# Designing an antibody against the NURF301 bromodomain

The target is the bromodomain of the Drosophila melanogaster nucleosome-remodeling factor subunit NURF301.

Target sequence: KLTSNDVEELKNLIKQMQLHKSAWPFMEPVDPKEAPDYYKVIKEPMDLKRMEIKLESNTYTKLSEFIGDMTKIFDNCRYYNPKESSFYKCAEALESYFVQKIKNF

Starting antibody Fv, numbered sequentially along each chain: VH: QVQLVQSGAEVKKPGASVKVSCKASGYTSTRYLINWMRQAPGQGLEWMGWISVKFGPTTYADKFQGRVTFTLDTSISTAYMELSRLRSDDTAVYYCARDLLYTYYLDYWGQGTLVTVSS VL: DVVMTQSPLSLPVTLGQPASISCRSSQSLLGIGGKNYLHWYLQKPGQSPQLLIYLASNRFSGVPDRFSGSGSGTDFTLKISRVEAEDVGVYYCMQSYTDPYTFGQGTKLEIK

Backbone model:
């Protein structure tokens, strides 16, 4: 259901997300050396780099799959990190930004 | 072996600034936070904030906002804490400590730097 | 700010006997993922603090198994099964659930 124009717009959206001041925790996969229990607790890890790769390889066939992966980034962060932590606040801010961008899609 | 080595003791007058260094060694990754704490003589520990070594963002405890600045020189694996407009009640031992990204606990601490503020 | 209250503040112990230190937080430190953001540190005389227990119950690398942590939510306990001379110092609990991170007042353990 995603056209080639849709994929290009989503690539642009990913780049905009990566430039957001609150995106820094989500740019790359979590390193298990830094969070040894992360991959035991988080069953569906996701980050902006993996999403970019999936867009470039045409892995997304529907918008709902793209939104689902982006939602995993925020939900994983809120699940793993304390509610008042800086990382949790980054997820809240970036999600608000994402919602604003995606509603005009 | 992970080590955090801090700069030596400082004596300052009220109104001056102090800059304490914290050099990390024995760990090749940059994916950690350097936290700063202080301990006034005979008192407990007080958290001042942290800086992300890889990414650069800082968080300052509200009490120190506007007076403290955390910076980095990544070429020498060194973090700095600068506290300005010093008062006598800023006399304390200042500590840096490492927090791996996402762990939320301070695993290795520097040896401490005594800053004395007296007129 | 989250207030961390330790008891006792002074703890004289006979060598070889057990010791127990309580830490209570003014709010729950239990995260959605089941983690308690409560940590224990020992500051030996003349030294910087060192990590003993992280996330309520996990011993840090190199910490003897006579140290254990327990508790959840707002009430936490550090236990030493048999106190040794090297255990002398001030014990602090710390929460990292919310900014600012806060420490308890400290418990001074002494050999009597």
């Amino acid at each position: 259901k995603l056209t080639s124009n849709d994929v290009e717009e989503l690539k642009n959206l990913i780049k905009q997300m990566q430039l957001h001041k609150s995106a820094w925790p989500f740019m790359e996969p979590v390193d298990p050396k830094e969070a040894p229990d992360y991959y035991k607790v988080i069953k569906e890890p996701m980050d902006l780099k993996r999403m970019e790769i999936k867009l470039e390889s045409n892995t997304y066939t529907k918008l709902s799959e793209f939104i689902g992966d982006m939602t995993k980034i925020f939900d994983n962060c809120r699940y793993y990190n304390p509610k008042e932590s800086s990382f949790y606040k980054c997820a809240e801010a970036l999600e608000s930004y994402f919602v604003q961008k995606i509603k005009n899609f | 072996q992970v080590q955090l080595v801090q700069s030596g003791a400082e004596v300052k007058k009220p109104g001056a600034s102090v800059k304490v260094s914290c050099k990390a060694s024995g760990y090749t990754s940059t994916r950690y936070l350097i936290n700063w704490m202080r301990q006034a003589p005979g008192q407990g520990l007080e958290w001042m904030g942290w800086i992300s070594v890889k990414f650069g963002p800082t968080t300052y405890a509200d009490k120190f906002q506007g007076r403290v600045t955390f910076t980095l020189d990544t070429s020498i694996s060194t973090a700095y804490m600068e506290l300005s407009r010093l008062r006598s009640d800023d006399t304390a031992v200042y500590y840096c400590a490492r927090d791996l990204l996402y762990t939320y606990y301070l695993d290795y601490w520097g040896q401490g730097t005594l800053v004395t503020v007296s007129s | 700010d989250v207030v961390m209250t330790q008891s006792p503040l002074s703890l004289p112990v006979t060598l070889g006997q057990p010791a127990s230190i309580s830490c209570r937080s003014s709010q729950s430190l239990l995260g959605i993922g089941g983690k308690n953001y409560l940590h224990w540190y020992l500051q030996k005389p003349g030294q910087s603090p060192q990590l003993l227990i992280y996330l309520a119950s996990n011993r840090f690398s190199g910490v003897p198994d006579r140290f254990s942590g327990s508790g959840s939510g707002t009430d936490f306990t550090l236990k030493i099964s048999r106190v040794e001379a090297e255990d002398v110092g001030v014990y602090y609990c710390m929460q990292s659930y919310t900014d600012p991170y806060t420490f308890g007042q400290g418990t001074k353990l002494e050999i009597k």

However plausible they look, all structures and binding effects here are computed rather than measured.

## Around target Trp24, Glu28 and Pro82

Heavy Phe55 rests against target Trp24. Would heavy Phe55Val make a stronger or a weaker candidate for binding?

Prediction: Weaker, it seems. The mutant cannot be placed reliably on the target, perhaps because valine is too short to replace an aromatic ring beside the tryptophan. The starting design remains the parent, the best so far, on which the next mutant is built.

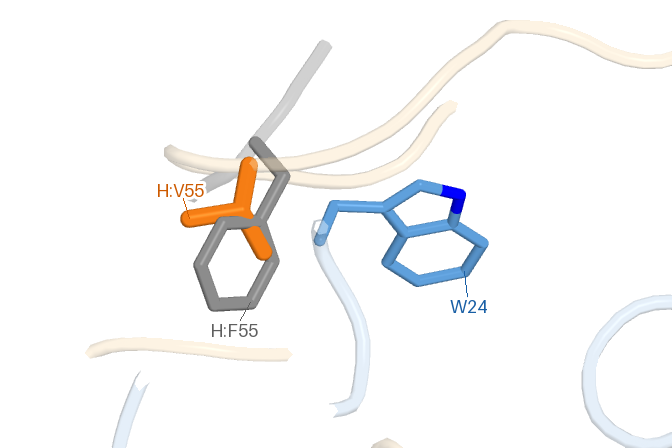
Heavy Phe55Val beside target Trp24, with the old side chain gray, the new one orange and target residues blue. Dashes in these pictures mark polar contacts in a single prediction; some don't hold up in repeat predictions, and the text doesn't count them.

Heavy Tyr104 hydrogen-bonds to target Asn81 and Ser85 and lies against both, as well as Pro82 and Phe87. Does heavy Tyr104Glu help, hurt or make no difference?

Prediction: It hurts badly. No dependable model of the complex emerges. Glutamate probably gives up the ring's broad contact while putting a charge beside nonpolar side chains.

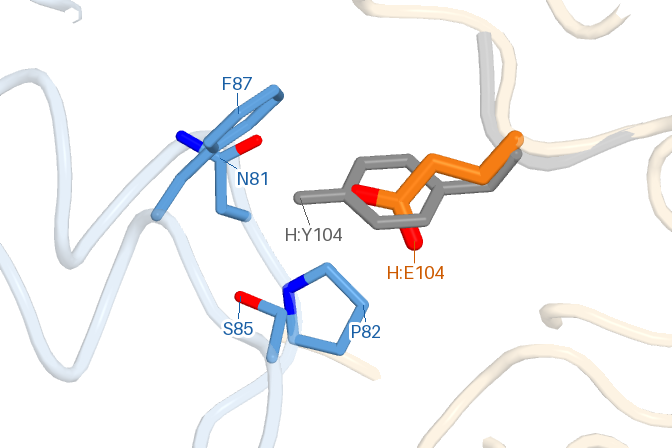
Heavy Tyr104Glu overlaid on the parent's pose, with target Asn81, Pro82, Ser85 and Phe87.

Light Thr98 touches target Glu84. After light Thr98Asn, does binding go down?

Prediction: No, it stays about level. Asparagine touches the same glutamate, one polar side chain apparently standing in for another. The parent keeps threonine.

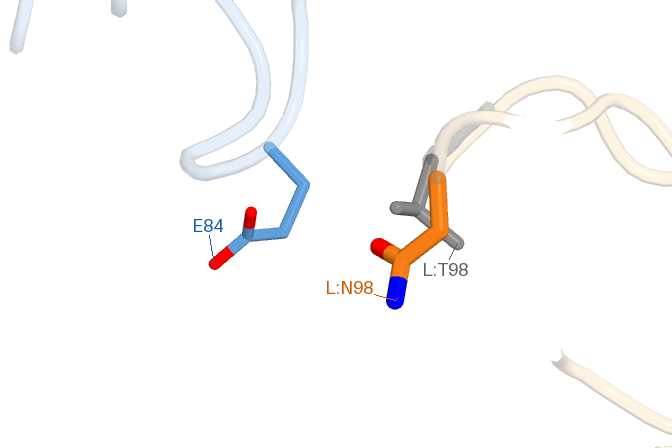
Light Thr98Asn beside target Glu84.

Heavy Arg31 forms salt bridges with target Glu28 and Glu34. If heavy Arg31Leu were the only change, would binding remain the same?

Prediction: No, it would fall sharply. The mutant's position on the target is uncertain, but leucine cannot pair with carboxylates, which suggests that this acidic patch needs a positive partner.

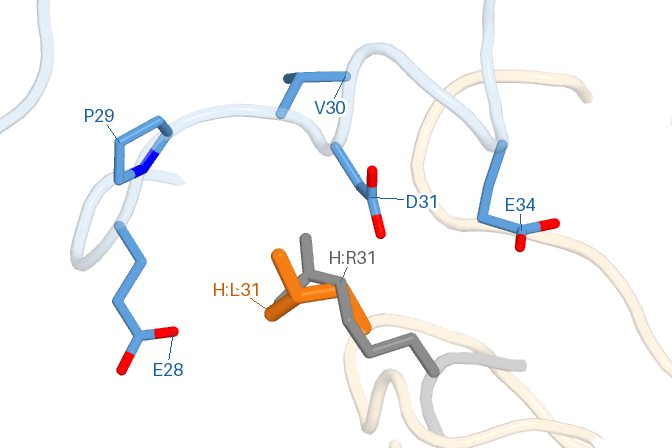
Heavy Arg31Leu with nearby target residues, including Glu28 and Glu34.

Light Tyr37 hydrogen-bonds to the backbone of target Tyr80 and leans on target Pro82. Is light Tyr37Leu a stronger or a weaker candidate?

Prediction: Much weaker, it seems. Its contacts cannot be modelled with confidence. Leucine has neither the hydroxyl nor the flat face that suits a proline ring, and either loss could matter.

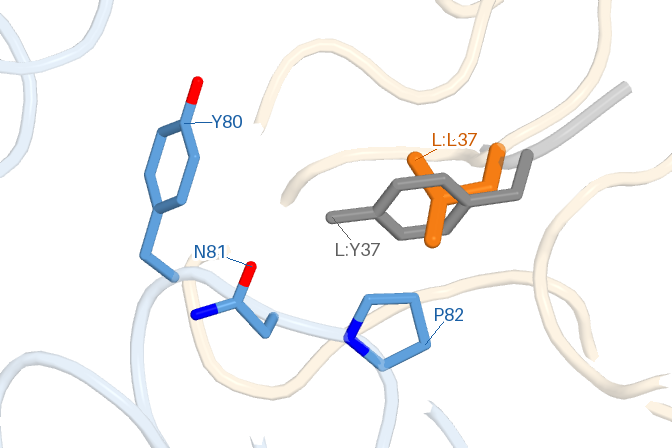
Light Tyr37Leu with target Tyr80, Asn81 and Pro82.

## The target loops carrying Glu84 and Glu34

Return to light Thr98, still in contact with target Glu84. How would you rate light Thr98Ser: helpful, harmful or neutral?

Prediction: Helpful, and this mutant becomes the parent. Serine keeps the contact and adds a hydrogen bond to target Glu84, which light Tyr97 now touches too. Elsewhere, heavy Thr59 loses its hydrogen bond to target Ser86, and heavy Leu101 leaves target Glu34. Threonine and asparagine are also polar, so serine's advantage may be a small, unhindered hydroxyl that turns easily toward the carboxylate.

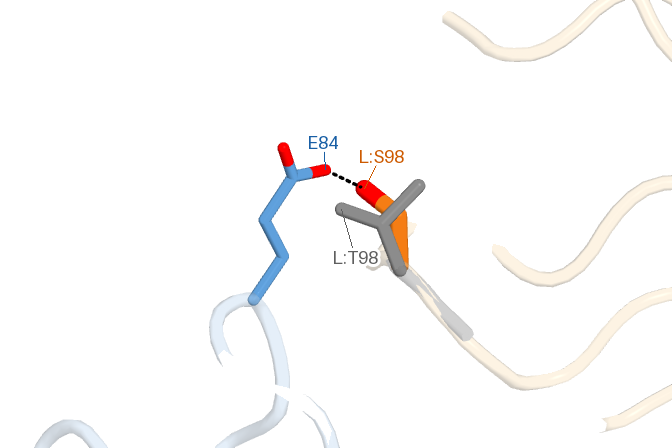
Light Thr98Ser beside target Glu84.

Heavy Thr103 only grazes target Glu34. Does binding drop with heavy Thr103Arg?

Prediction: No, it rises, and the change is carried forward. Arginine lies along target Glu34 and hydrogen-bonds to the backbone there and at Lys33. Its reach and hydrogen-bond donors seem to outweigh the packing lost between heavy Leu100 and target Glu34, heavy Tyr104 and target Phe87, and light Lys35 and target Tyr80.

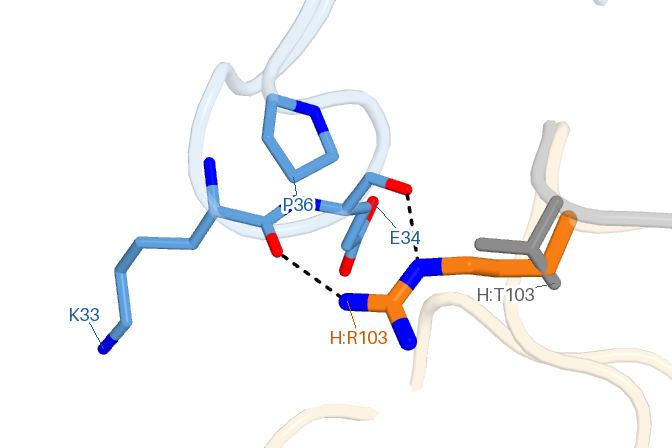
Heavy Thr103Arg with target Lys33, Glu34 and Pro36.

Heavy Arg103 now holds the backbone of target Lys33 and Glu34. With heavy Arg103Tyr as the sole difference, would binding stay the same?

Prediction: No, it would decrease, so arginine stays. Tyrosine keeps the bond to target Lys33 and covers Glu34, Ala35 and Pro36, while light Gly33 gains a backbone hydrogen bond with target Tyr79. These contacts apparently cannot replace the bond to target Glu34, or a positive charge near that acidic residue.

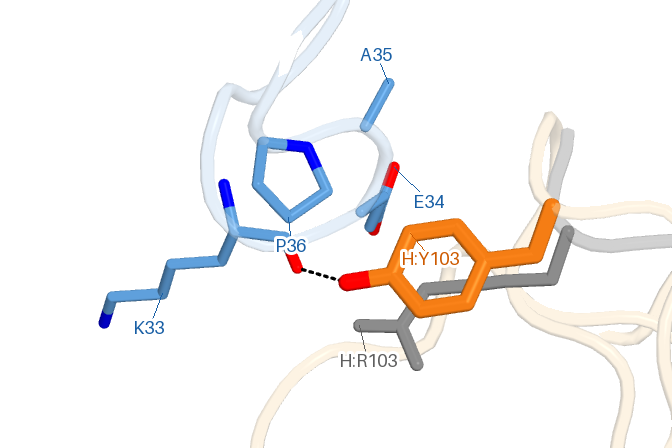
Heavy Arg103Tyr with target Lys33, Glu34, Ala35 and Pro36.

In the current parent, light Gln27 hydrogen-bonds to target Glu84. Would light Gln27Tyr bind more strongly or more weakly?

Prediction: More weakly, it seems. Tyrosine finds no lasting contact, and light Ser98 also loses its hydrogen bond to target Glu84. The glutamine may support a polar network that a bulky ring disrupts.

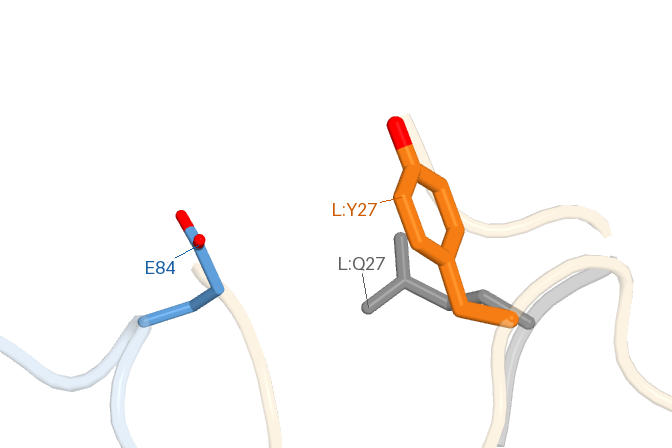
Light Gln27Tyr beside target Glu84.

## Target Trp24 and the stretch from Tyr79 to Phe87

Heavy Ser52 just brushes target Trp24. Is heavy Ser52Glu a help, a hindrance or neither?

Prediction: A large help, giving a new parent. Glutamate settles against target Trp24. Heavy Arg31 trades its salt bridge with target Glu34 for a hydrogen bond to the target Trp24 backbone, heavy Ser29 hydrogen-bonds to target Glu34, and heavy Tyr102 reaches target Ala35. The new glutamate forms no salt bridge with the target, so the benefit may come from its length and the rearrangement around it.

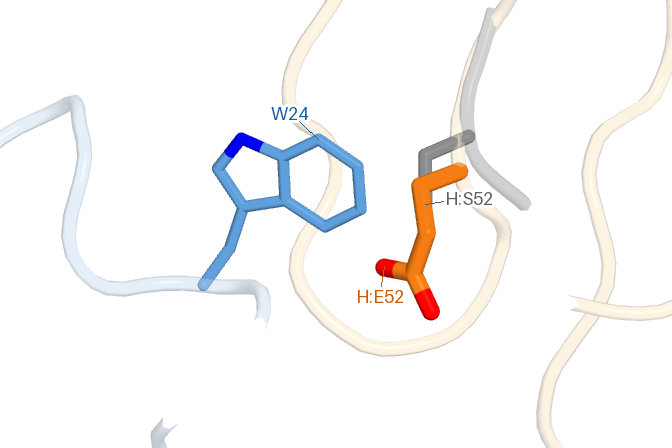
Heavy Ser52Glu beside target Trp24.

Heavy Tyr104 in this parent bonds to target Asn81 and Ser85 and touches Pro82 and Phe87. Does binding go down after heavy Tyr104Ser?

Prediction: Yes, it goes down. Serine makes only glancing contact with target Phe87, and heavy Tyr102 slips off target Ala35. A hydroxyl seems of little use here without the ring that carries it to its partners.

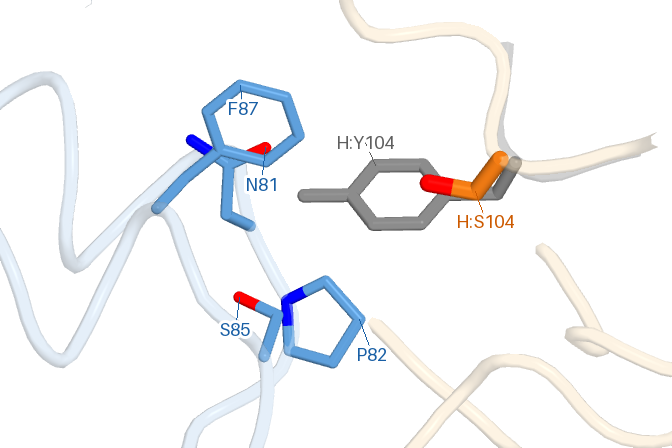
Heavy Tyr104Ser with target Asn81, Pro82, Ser85 and Phe87.

Heavy Trp50 presses against target Trp24 and Ser86. Would heavy Trp50Asn alone leave binding unchanged?

Prediction: No, binding would weaken. Asparagine has no consistent contact with the target, and light Asp99 loses a hydrogen bond to target Ser86. The large indole probably fills a space that a small amide leaves open.

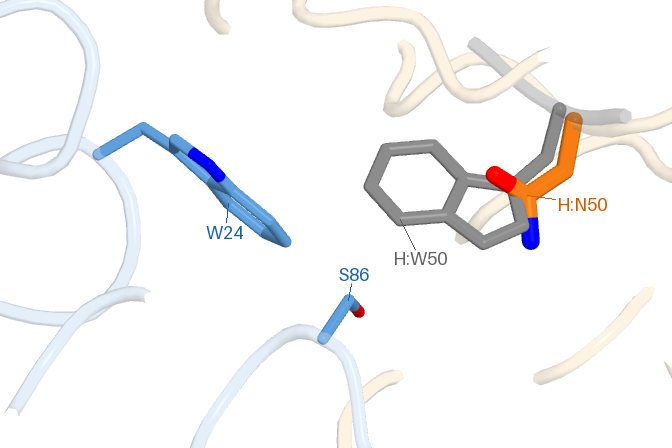
Heavy Trp50Asn with target Trp24 and Ser86.

Light Gly33 has no stable contact with the target in this parent. Does light Gly33Thr make a stronger or a weaker candidate?

Prediction: Stronger, it seems, and it takes over as parent. Threonine rests on target Tyr79 with no other contacts shifting, so the likely gain is a side chain meeting a ring where glycine offers none.

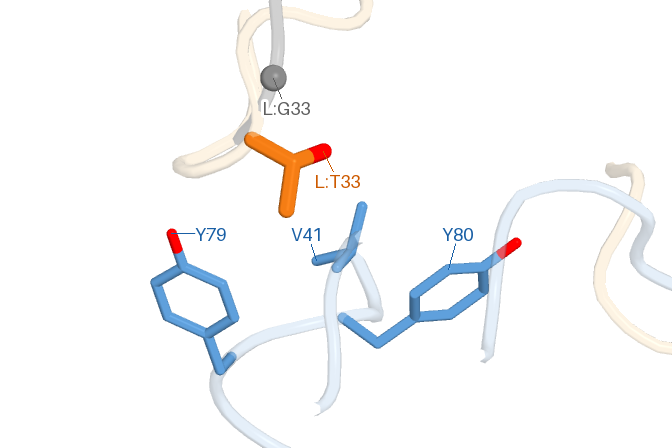
Light Gly33Thr with target Val41, Tyr79 and Tyr80.

Heavy Tyr104 still hydrogen-bonds to target Asn81 and Ser85 while lying against Pro82 and Phe87. How does heavy Tyr104Trp rate: helpful, harmful or neutral?

Prediction: Harmful. Tryptophan touches target Tyr80, Asn81, Pro82 and Phe87, but the hydrogen bonds vanish. Taken with the glutamate and serine mutants, this suggests that the site needs ring and hydroxyl together.

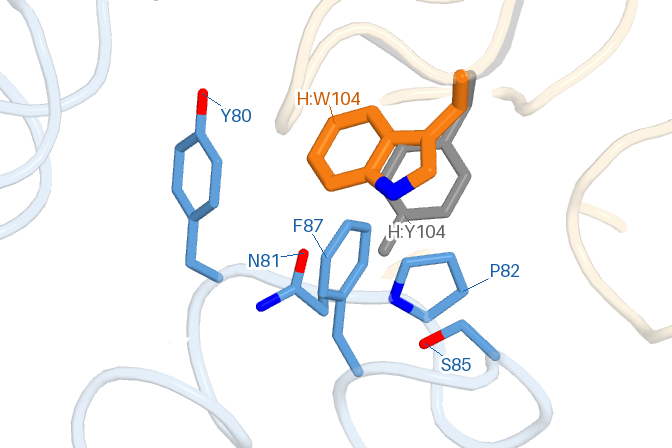
Heavy Tyr104Trp with target Tyr80, Asn81, Pro82, Ser85 and Phe87.

## Around target Trp24, Phe87 and Asp37

Heavy Pro57 sits against target Trp24. Does heavy Pro57Val lower binding?

Prediction: No, it holds roughly level, and proline is retained. Valine, similarly compact and nonpolar, makes the same contact. Heavy Leu101 also reaches target Trp24, while heavy Arg31 loses its salt bridge to target Glu28 and heavy Tyr102 its contact with target Asn81. These shifts may cancel out.

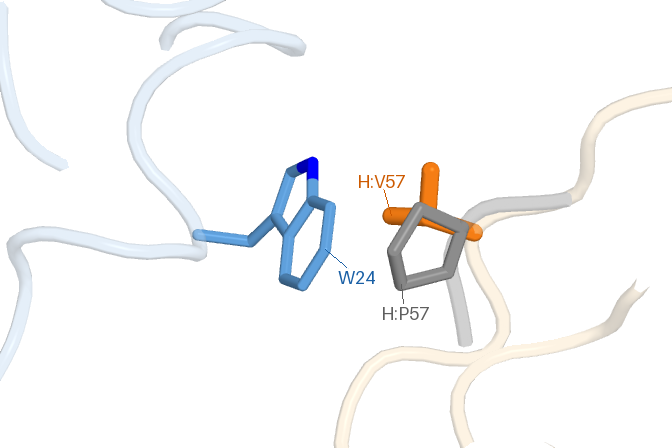
Heavy Pro57Val beside target Trp24.

Heavy Leu101 touches target Phe87. If heavy Leu101Tyr were the only difference, would binding remain the same?

Prediction: Yes, about the same, so leucine stays. Tyrosine touches target Trp24 as well as Phe87, while heavy Arg31 exchanges its bond to the target Trp24 backbone for a salt bridge with target Glu34. Leucine apparently supplies enough nonpolar surface already.

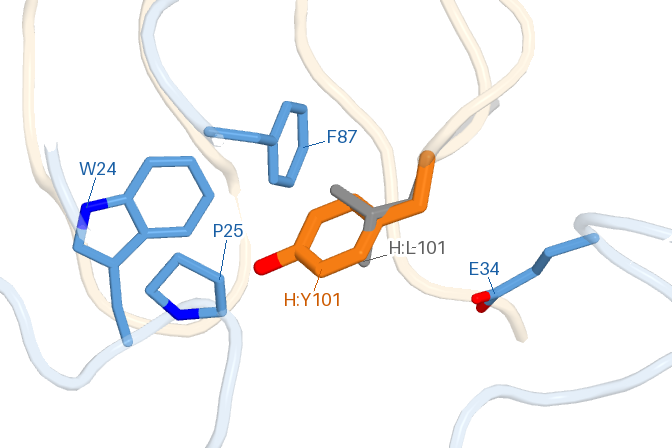
Heavy Leu101Tyr with target Trp24, Pro25, Glu34 and Phe87.

Light Lys35 forms a salt bridge with target Asp37 and a hydrogen bond to target Tyr80. Would light Lys35Val be stronger or weaker?

Prediction: Neither; it seems equivalent, and the parent stands. Valine loses steady contact, heavy Arg103 stops packing against target Glu34, and heavy Tyr104 loses its bond to target Ser85. In possible compensation, heavy Tyr102 and light Tyr37 gain hydrogen bonds with target Tyr80, and light Thr33 reaches target Val41.

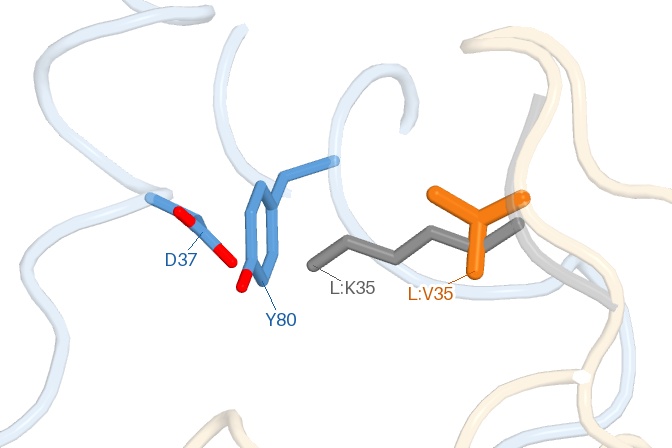
Light Lys35Val with target Asp37 and Tyr80.

## The whole interface

The best design carries heavy Ser52Glu/Thr103Arg and light Gly33Thr/Thr98Ser. It is predicted to bind far better than the start, with a confidently modelled interface.

Final sequence: VH: QVQLVQSGAEVKKPGASVKVSCKASGYTSTRYLINWMRQAPGQGLEWMGWIEVKFGPTTYADKFQGRVTFTLDTSISTAYMELSRLRSDDTAVYYCARDLLYRYYLDYWGQGTLVTVSS VL: DVVMTQSPLSLPVTLGQPASISCRSSQSLLGITGKNYLHWYLQKPGQSPQLLIYLASNRFSGVPDRFSGSGSGTDFTLKISRVEAEDVGVYYCMQSYSDPYTFGQGTKLEIK

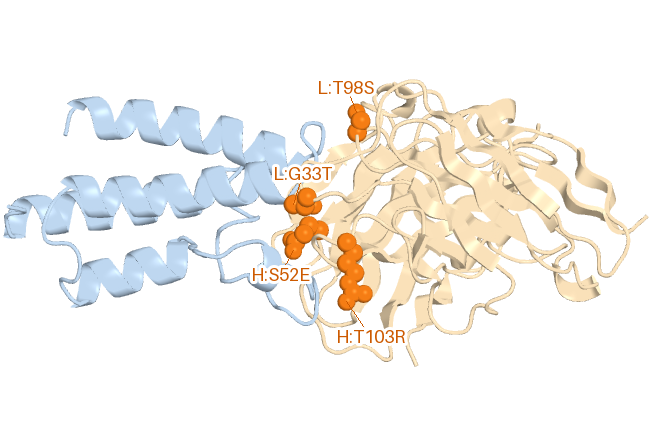
The final complex, with the target pale blue, the binder pale orange and side chains that differ from the start as orange spheres.

What, then, does this target want? The predictions favor aromatic side chains at heavy 50 and 55, enclosing target Trp24 along with glutamate at heavy 52, and tyrosines at heavy 104 and light 37, beside target Pro82. They favor arginine at heavy 31 for the acidic patch at target Glu28 and Glu34, and at heavy 103 for the nearby backbone. Target Glu84 is best served by modestly sized hydrogen-bond donors, light Gln27 and Ser98, and target Tyr79 by a small side chain such as threonine at light 33.

Heavy 57, heavy 101 and light 35 each appear to tolerate the replacement tried. The predictions argue against shrinking the key aromatics, swapping either arginine for an uncharged side chain, or adding bulk at the cost of hydrogen bonds.